Designing a minibinder against a bacterial cytochrome c

The target is a bacterial protein from the mono- and diheme cytochrome c family.

Target sequence: MSRRCLIVLAGVLATSASTAQVPSPLDPATVEAGRAIYGENCVACHGERGQGAENWRQPDENGNLPPPPHDASGHAWRHPDAVLYHMVLDGWRDPFNKMEDLTMPPFEGVLEPREIRAVLIYVKTLWTPEQRAAQAEESRDRPFPDEAHTPVGHGRP

The starting binder is a 93-residue helical protein: QQLLAALSLDELREMMEEMLENADSEEELEMLIHYLRDYEDEFDEDSPFDNPSERRRRRRRRRNLSPEERARLRAFRQFREQLERKLRELRRQ

Predicted complex (target, then binder):
Amino acid sequence: MSRRCLIVLAGVLATSASTAQVPSPLDPATVEAGRAIYGENCVACHGERGQGAENWRQPDENGNLPPPPHDASGHAWRHPDAVLYHMVLDGWRDPFNKMEDLTMPPFEGVLEPREIRAVLIYVKTLWTPEQRAAQAEESRDRPFPDEAHTPVGHGRP
Amino acid sequence: QQLLAALSLDELREMMEEMLENADSEEELEMLIHYLRDYEDEFDEDSPFDNPSERRRRRRRRRNLSPEERARLRAFRQFREQLERKLRELRRQ
């Protein structure tokens, strides 16, 4: 008589990515360090609240866009961590502008990798929770580079 | 963007072909892809993440596109799709 070795095909399809829908809390020490870096390095162009220039969608006479918002009203939250990191590190210009001058200056050699991460962590505080969750999902396969993870105000053992 | 409006469609396509040939790194491909997504999002996406005034602005822009602007938008979408294919191929290596 065959015994029913019922292998419970508890196909636990871990399809519940519910934790991926809720953004993780941002480390307060990193946010505080990033806020200070933002105040010293970013505010002059991107505004005290990350609002950017009022006419940021309108190119100037040289075809250069004014500084865009970093807050919820702009496009920064649509980009993964790796992309945002390199925009700060290497600087940026419109790739279709024939002028080669960067309009976002490079911060390589001005900010350490961990400081670039810290300021970007601060910028995330300017987004809605839904925007943060969407951006965190985009960043899962495109994280900050390894060298950016040395703590700016590092945690204690 | 007004600089893009100054380029003829033929000039734009030539620049795109050169960029597609020369972009060899994941970083370059991603930077271009995200640039194009930002441009397209100004016209096409009713994002649930936008406030109502921003959503209305995009719909008005989309309704008011000239035939030339529509052709440029189509060219940008095709180029982004080509870049995304190239990125997927690069990641498989």
């Amino acid at each position: 008589m065959s015994r029913r070795c019922l292998i419970v095909l508890a196909g636990v399809l871990a399809t519940s990515a519910s934790t991926a829908q809720v953004p993780s809390p941002l480390d307060p020490a990193t946010v505080e360090a990033g806020r200070a870096i933002y105040g010293e390095n970013c505010v002059a162009c991107h505004g005290e609240r990350g609002q950017g220039a009022e006419n940021w969608r309108q190119p100037d006479e040289n075809g250069n866009l004014p500084p865009p918002p970093h807050d919820a009203s702009g496009h920064a939250w649509r980009h993964p961590d790796a992309v945002l990191y390199h925009m700060v590190l290497d600087g940026w210009r419109d790739p279709f502008n024939k002028m080669e001058d960067l309009t976002m200056p490079p911060f390589e050699g001005v900010l350490e990798p961990r400081e670039i991460r810290a300021v970007l962590i601060y910028v995330k505080t300017l987004w809605t929770p839904e925007q943060r969750a969407a951006q965190a999902e985009e960043s899962r396969d495109r994280p900050f580079p390894d060298e950016a993870h040395t703590p700016v105000g590092h945690g204690r053992p | 963007q007004q600089l893009l409006a100054a380029l003829s469609l033929d000039e734009l396509r030539e620049m795109m072909e050169e960029m597609l040939e020369n972009a060899d790194s994941e970083e370059e491909l991603e930077m271009l892809i995200h640039y194009l997504r930002d441009y397209e999002d100004e016209f096409d996406e009713d994002s649930p993440f936008d406030n109502p005034s921003e959503r209305r602005r995009r719909r008005r822009r989309r309704r008011n596109l000239s035939p030339e602007e529509r052709a440029r938008l189509r060219a940008f979408r095709q180029f982004r799709e080509q870049l995304e294919r190239k990125l997927r191929e690069l990641r498989r290596q």

The target's site centers on a stretch bearing H75, W77, R78, H79 and H86, flanked by loops carrying R57 and W92 through F96, with E130 and R142 at the edge. All structures and binding effects here are computed, not measured. Each variant is compared with the reference, the best design so far. Substitutions are in the binder, and the residues they contact are the target's.

1. M31W/H34D/D38W changes the binder's second helix, where M31 packs on target M87, and H34 and D38 hydrogen-bond to target H79. In their presence, predicted binding appears greatly diminished. No reliable complex emerges, perhaps because bulky tryptophans and a lost histidine disrupt a close polar fit.

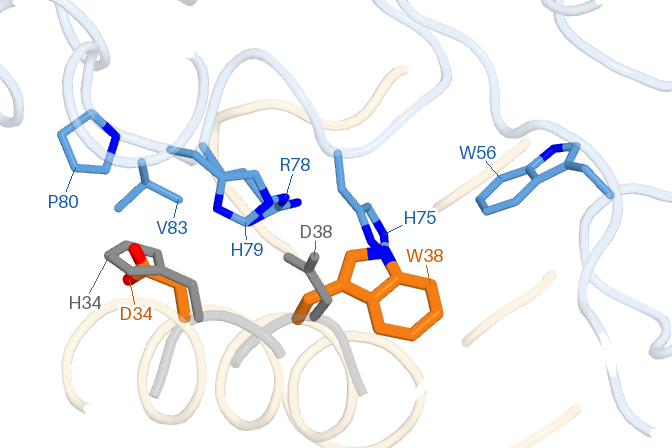
D38W and H34D overlaid on the earlier pose near target H75, R78 and H79, with old side chains gray, new ones orange and target residues blue. Only one of the repeated predictions is pictured each time, with dashes for its possible hydrogen bonds; the description keeps to bonds found in a majority of the models.

2. L3N/F49L/N64A replaces L3, which grazes target F96; F49, which lies against W77, E130, Q131 and A134; and N64, which has no lasting contact. Under these substitutions, predicted binding is better, and this becomes the reference. Binder N3 hydrogen-bonds to target D94 and the G63 backbone, while L49 keeps W77 and adds a backbone hydrogen bond to Q131. Either could explain the gain.

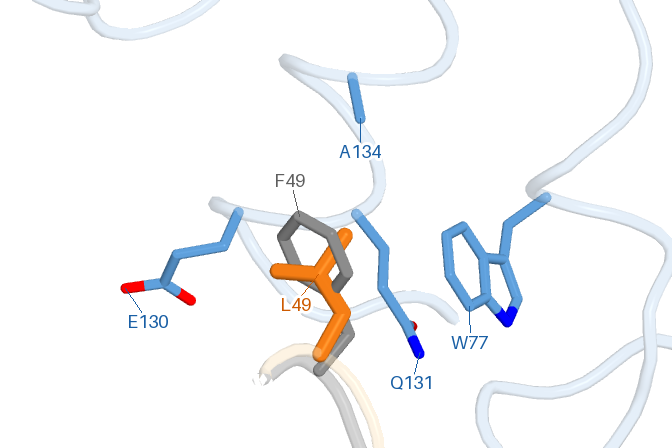
F49L beside target W77, E130, Q131 and A134.

3. N3I/D38N/E54D alters that new asparagine, D38 against target H75 and H79, and the third helix's E54, salt-bridged to target R57. My guess from the model is that it weakens binding sharply. The binder finds no dependable placement. Even conservative swaps may matter, since asparagine lacks aspartate's charge and aspartate lacks glutamate's reach.

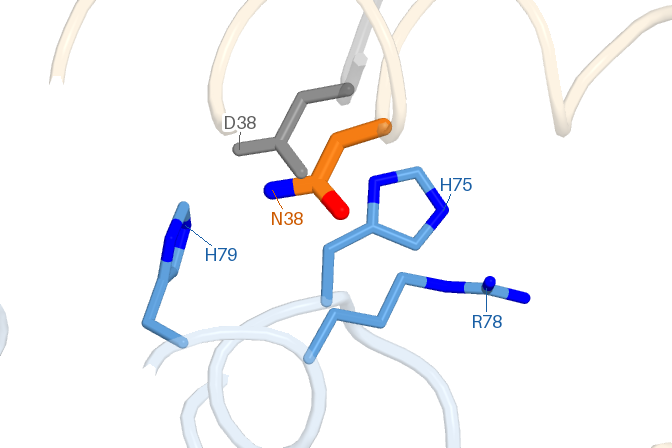
D38N near target H75, R78 and H79.

4. L4M/E26Y/L49Y changes residues resting on target F96, R142 and W77, respectively. In this variant, predicted recognition of the target is intact, and the reference stays. Binder M4 loses steady contact, Y26 only brushes R142, and Y49 still covers W77, suggesting that these outlying positions have some latitude.

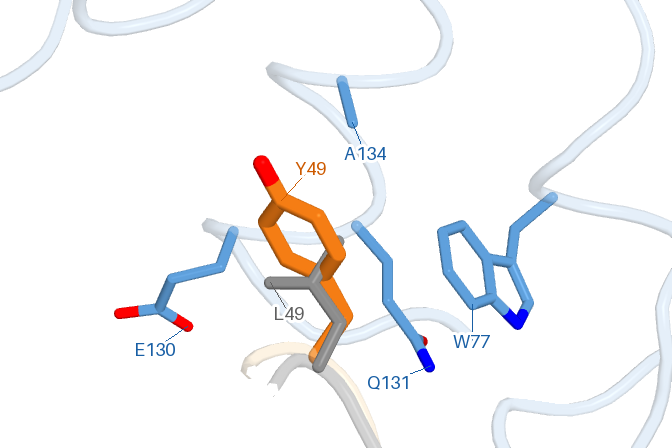
L49Y beside target W77, E130 and A134.

5. E26Y/Y35L/D38H revisits binder E26 and D38 and replaces Y35, which nestles against target W92, D94, P95 and F96 and hydrogen-bonds to D94. The modeled complex suggests much looser binding than the reference. Its geometry is uncertain. Since E26Y was tolerated in variant 4, the lost ring at 35 or acid at 38 is the likelier cause.

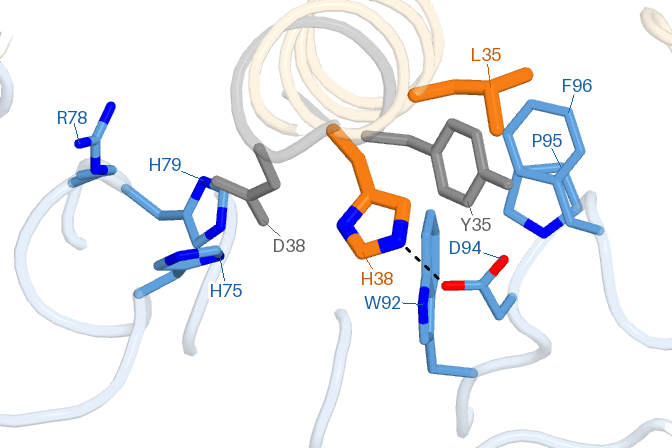
Y35L and D38H near target H75, H79, W92 and D94.

6. L4I/E30P/D41E changes L4, on target F96, and two acids, E30 and D41, paired with target R142 and R78. With these present, predicted binding appears severely diminished. No credible pose results. Proline is the natural suspect, because it removes a charge and interrupts the helix's backbone hydrogen bonding.

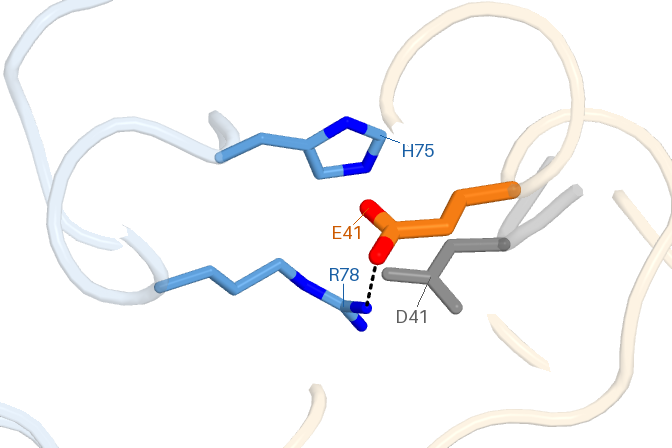
D41E near target H75 and R78.

7. M15I/L49F/R91A replaces M15, on target F96; L49, on W77; and R91, near the like-charged R142. Under this set, predicted binding is worse. Binder I15 and F49 keep those packing partners, and A91 ends the potential repulsion. However, the backbone bond to target Q131 and binder D50's salt bridge with R78 disappear, which may outweigh that relief.

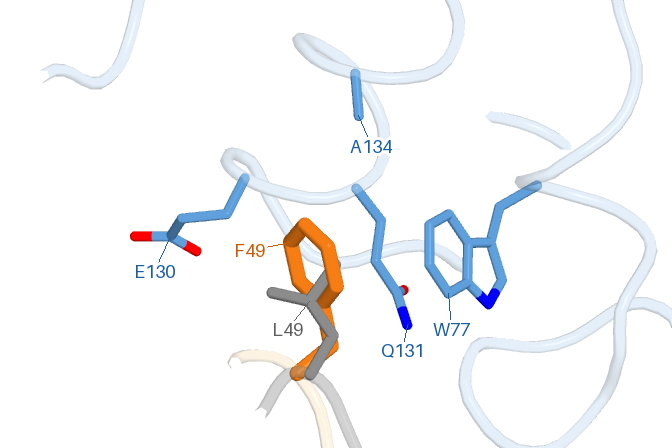
L49F beside target W77, E130 and Q131.

8. E27Q/L36F/D38T changes E27, against target H86; L36, at the fringe of F96; and D38, hydrogen-bonded to H75 and H79. I expect from the model that it weakens binding greatly. Binder Q27 gains hydrogen bonds to H86 and D90, and F36 packs on F96, but T38 bonds to neither histidine. New contacts elsewhere seem unable to replace the aspartate's.

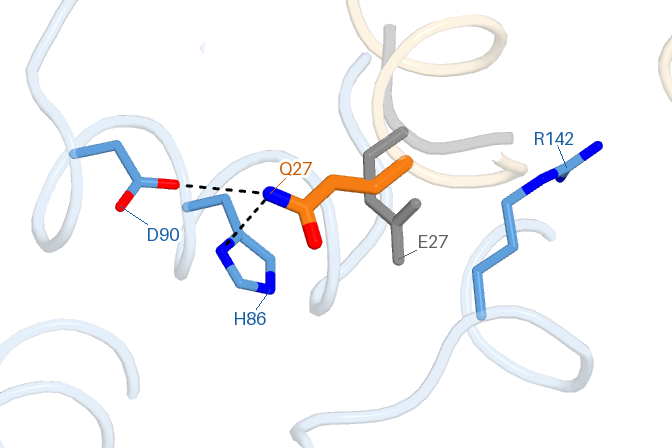
E27Q near target H86 and D90.

9. E42D/L49F/R57Y alters E42, which bonds to target R57 and H75; L49, on W77; and the binder's own R57, close to its target namesake. Predicted recognition is intact in this variant, which does not displace the reference. Binder D42 keeps the salt bridge but loses H75, while Y57 packs on the target arginine without repelling it. Gains and losses may cancel.

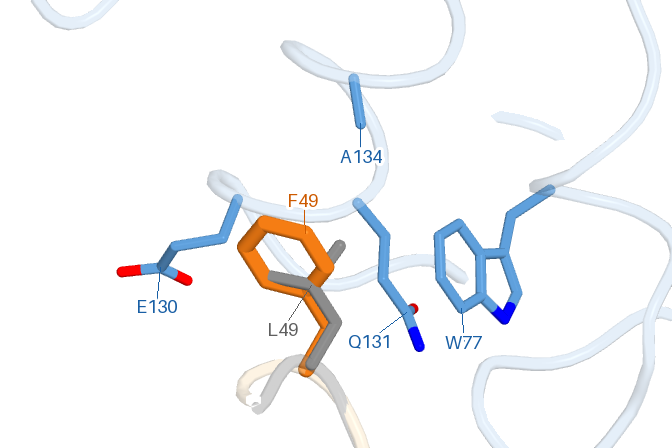
L49F beside target W77, E130 and A134.

10. D41N/R57A/F76L replaces D41, salt-bridged to target R78; binder R57, facing target R57; and the fourth helix's F76, on target F96. The modeled complex suggests tighter binding, making this the reference. Binder N41 and L76 still pack on their partners, while A57 withdraws from the target. Removing a positive charge beside an arginine plausibly helps, though that substitution is not tested alone.

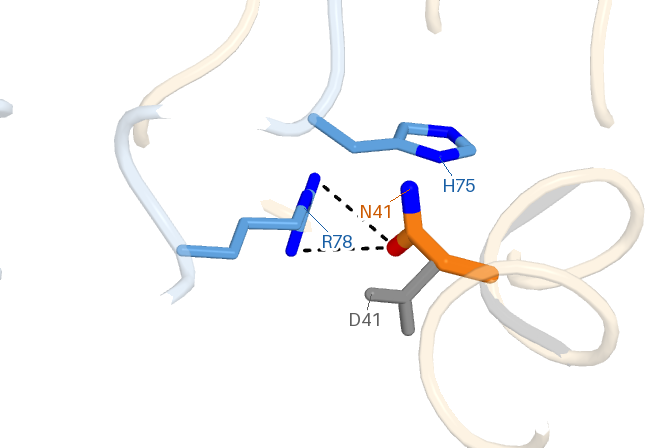
D41N near target H75 and R78.

11. Q2Y/L4I/M31K changes Q2, whose backbone pairs with target K98; L4, on F96; and M31, on M87. In their presence, predicted binding appears unaffected, so the reference stands. Binder Y2 pairs with the target R57 backbone and packs on L65, I4 keeps F96, K31 forms a salt bridge with D90, and N3 regains D94. These contacts do not explain why nothing improves.

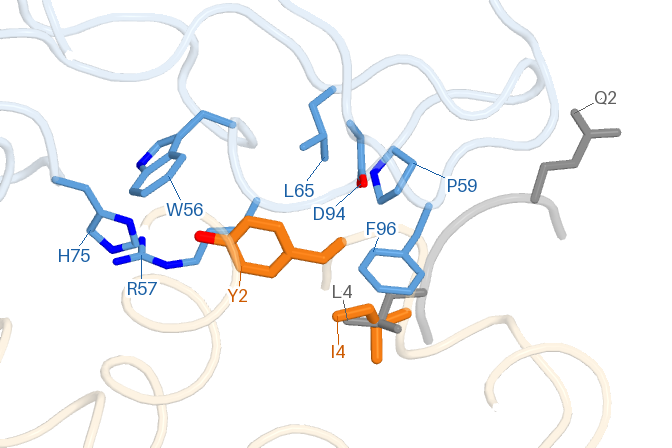
Q2Y and L4I near target R57, L65 and F96, with the old binder overlaid on the new pose.

12. Q2D/D38P/E54K replaces Q2, beside target K98 and M99; D38, at H75 and H79; and E54, paired with target R57. Under these changes, predicted binding is far worse. The model cannot settle on a complex. Proline probably distorts the central helix, and lysine would turn an attraction to the target arginine into repulsion.

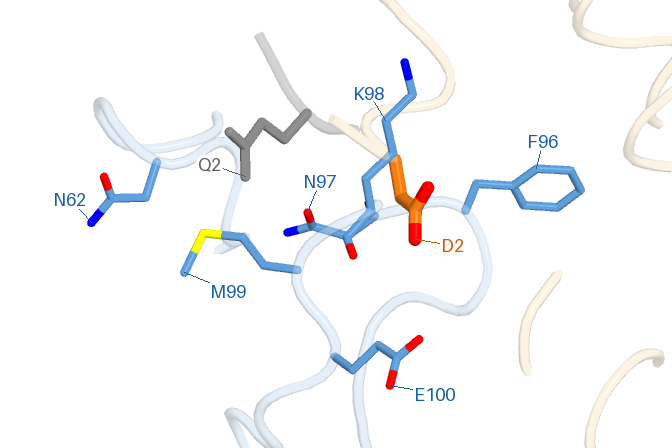
Q2D overlaid on the earlier pose near target K98 and M99.

13. Q2F/Y35W/E42A changes Q2 again, along with Y35, hydrogen-bonded to target D94, and E42, which engages target R57 and H75. My guess from the prediction is that it weakens binding. Binder W35 keeps the packing but loses the hydrogen bond, while F2 and A42 make only glancing contact. Losing E42's polar interactions may contribute.

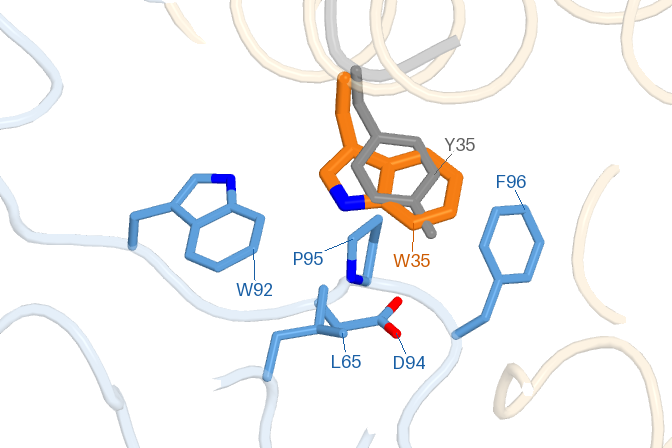
Y35W against target W92, D94, P95 and F96.

14. M19F/M31W/Y35F replaces M19, on target P95 and F96; M31, on M87; and Y35, in the W92 loop. In this variant, predicted recognition is much poorer. Binder W31 reaches target H86, D90 and W92, and F35 stays packed, but F19 disengages and M16 loses F96. The larger rings may pry apart the hydrophobic cluster.

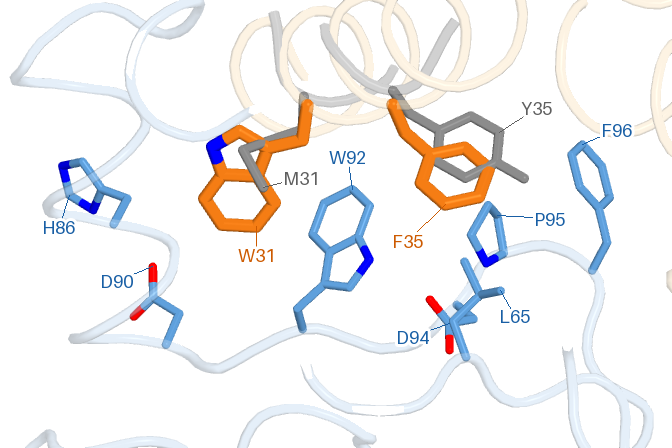
Y35F and M31W near target H86, D90, W92 and F96.

15. E26L/Y35A/D38G removes E26's salt bridge to target R142 and strips back Y35, at W92 and D94, and D38, at H75 and H79. The modeling suggests drastically looser binding. No trustworthy pose remains, probably because such small residues leave the middle of the interface unfilled, and glycine also destabilizes helices.

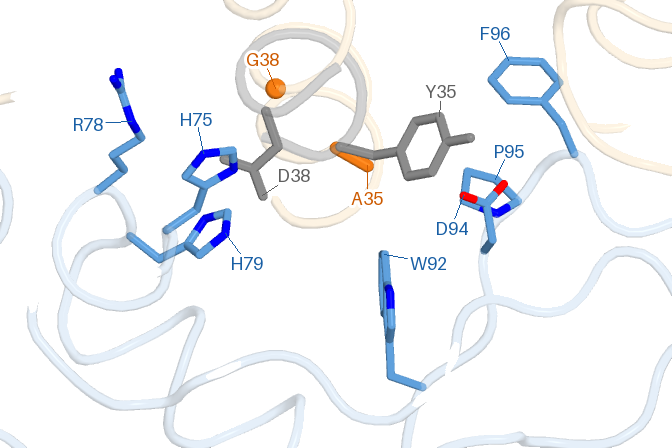
Y35A and D38G near target H75, H79, W92 and D94.

16. Q2K/L7I/Y35F changes Q2, at target K98; L7, on F96; and Y35, bonded to D94. With these present, predicted binding appears unaffected, and the reference is kept. Binder K2 moves to target N62, I7 only skims F96, and F35 retains the tyrosine's packing. The hydroxyl thus seems dispensable, pointing to the methionine substitutions as the trouble in variant 14.

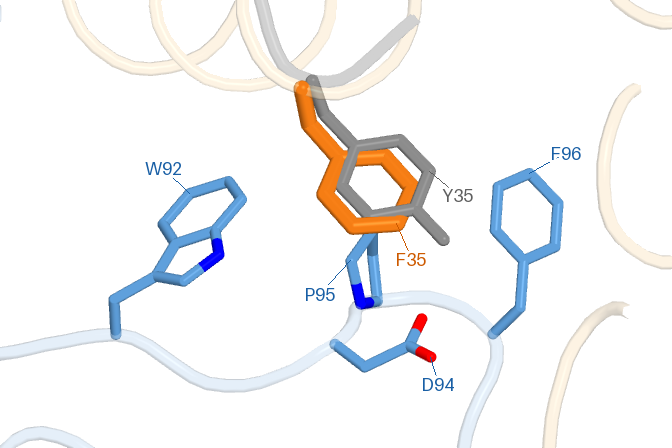
Y35F against target W92, D94, P95 and F96.

17. N3F/E26D/L32W replaces N3, against target P59 and G63; E26, paired with R142; and L32, on P95. Under this trio, predicted binding is much worse. Binder F3 shifts to target L65, D26 loses R142, and W32 touches W92 and P95. A displaced N-terminus or a crowded target loop could be responsible.

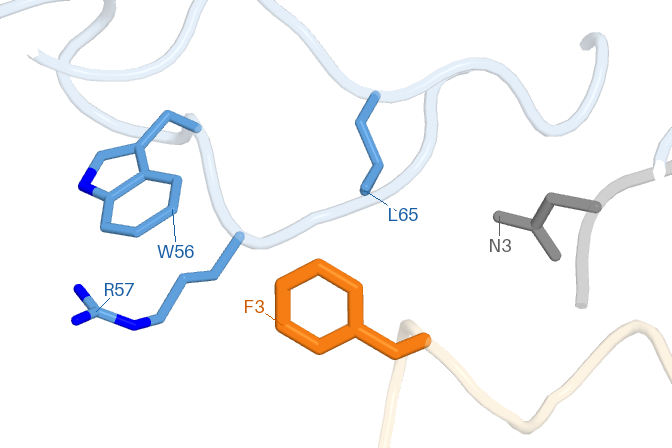
N3F near target W56, R57 and L65, with the old binder overlaid on the new pose.

18. Q1M/Q2Y/N41A changes Q1, which has no stable contact; Q2, at target K98; and N41, on R78. I expect from the model that it strengthens binding, and it becomes the reference. Binder M1 packs on target R57, Y2 engages that residue's backbone and L65, N3 bonds to D94, and A41 hardly meets R78. Y2 and N3 did likewise in variant 11 without a net gain, so M1 or A41 may supply the difference.

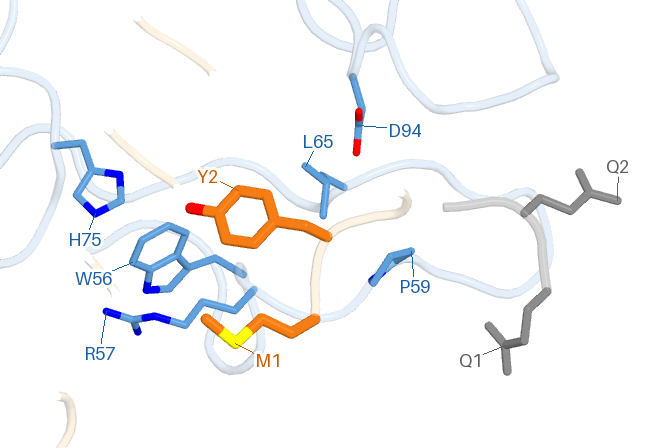
Q2Y and Q1M near target R57, P59 and L65, with the old binder overlaid on the new pose.

Variant 18 is the best design overall, with a confidently modeled interface and far better predicted binding than the start. It carries Q1M/Q2Y/L3N/D41A/F49L/R57A/N64A/F76L.

Final sequence: MYNLAALSLDELREMMEEMLENADSEEELEMLIHYLRDYEAEFDEDSPLDNPSERRARRRRRRALSPEERARLRALRQFREQLERKLRELRRQ

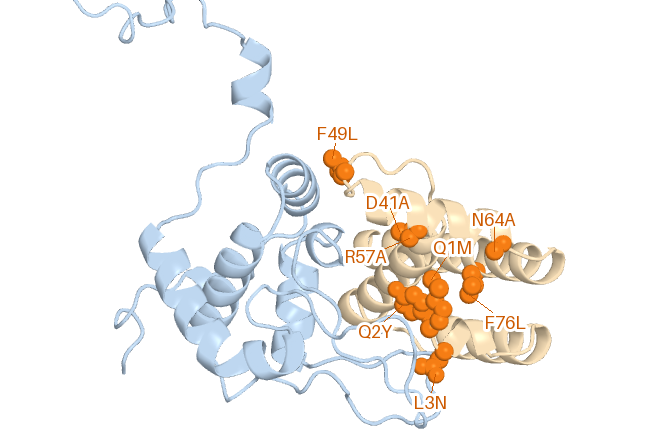
The final complex, with the target pale blue, the binder pale orange and side chains that differ from the start as orange spheres.

The predictions favor a binder anchored by its second helix, with H34 and D38 meeting target H75 and H79. Every variant that replaces D38 fares far worse, though always with other substitutions present. Binder position 35 suits tyrosine or phenylalanine against target W92 and P95, while methionines and leucines, including M15, M16, M19 and L32, surround target P95 and F96.

Around that core, the models favor acids at binder positions 30, 42, 50 and 54 facing the target's arginines, although position 41 can do without one. They also favor methionine, tyrosine and asparagine at positions 1 to 3, leucine at 49 against target W77, and a small neutral residue at binder position 57. They argue against proline or glycine in the second helix, tryptophan at 31, 32 or 35, and added positive charge facing target R57.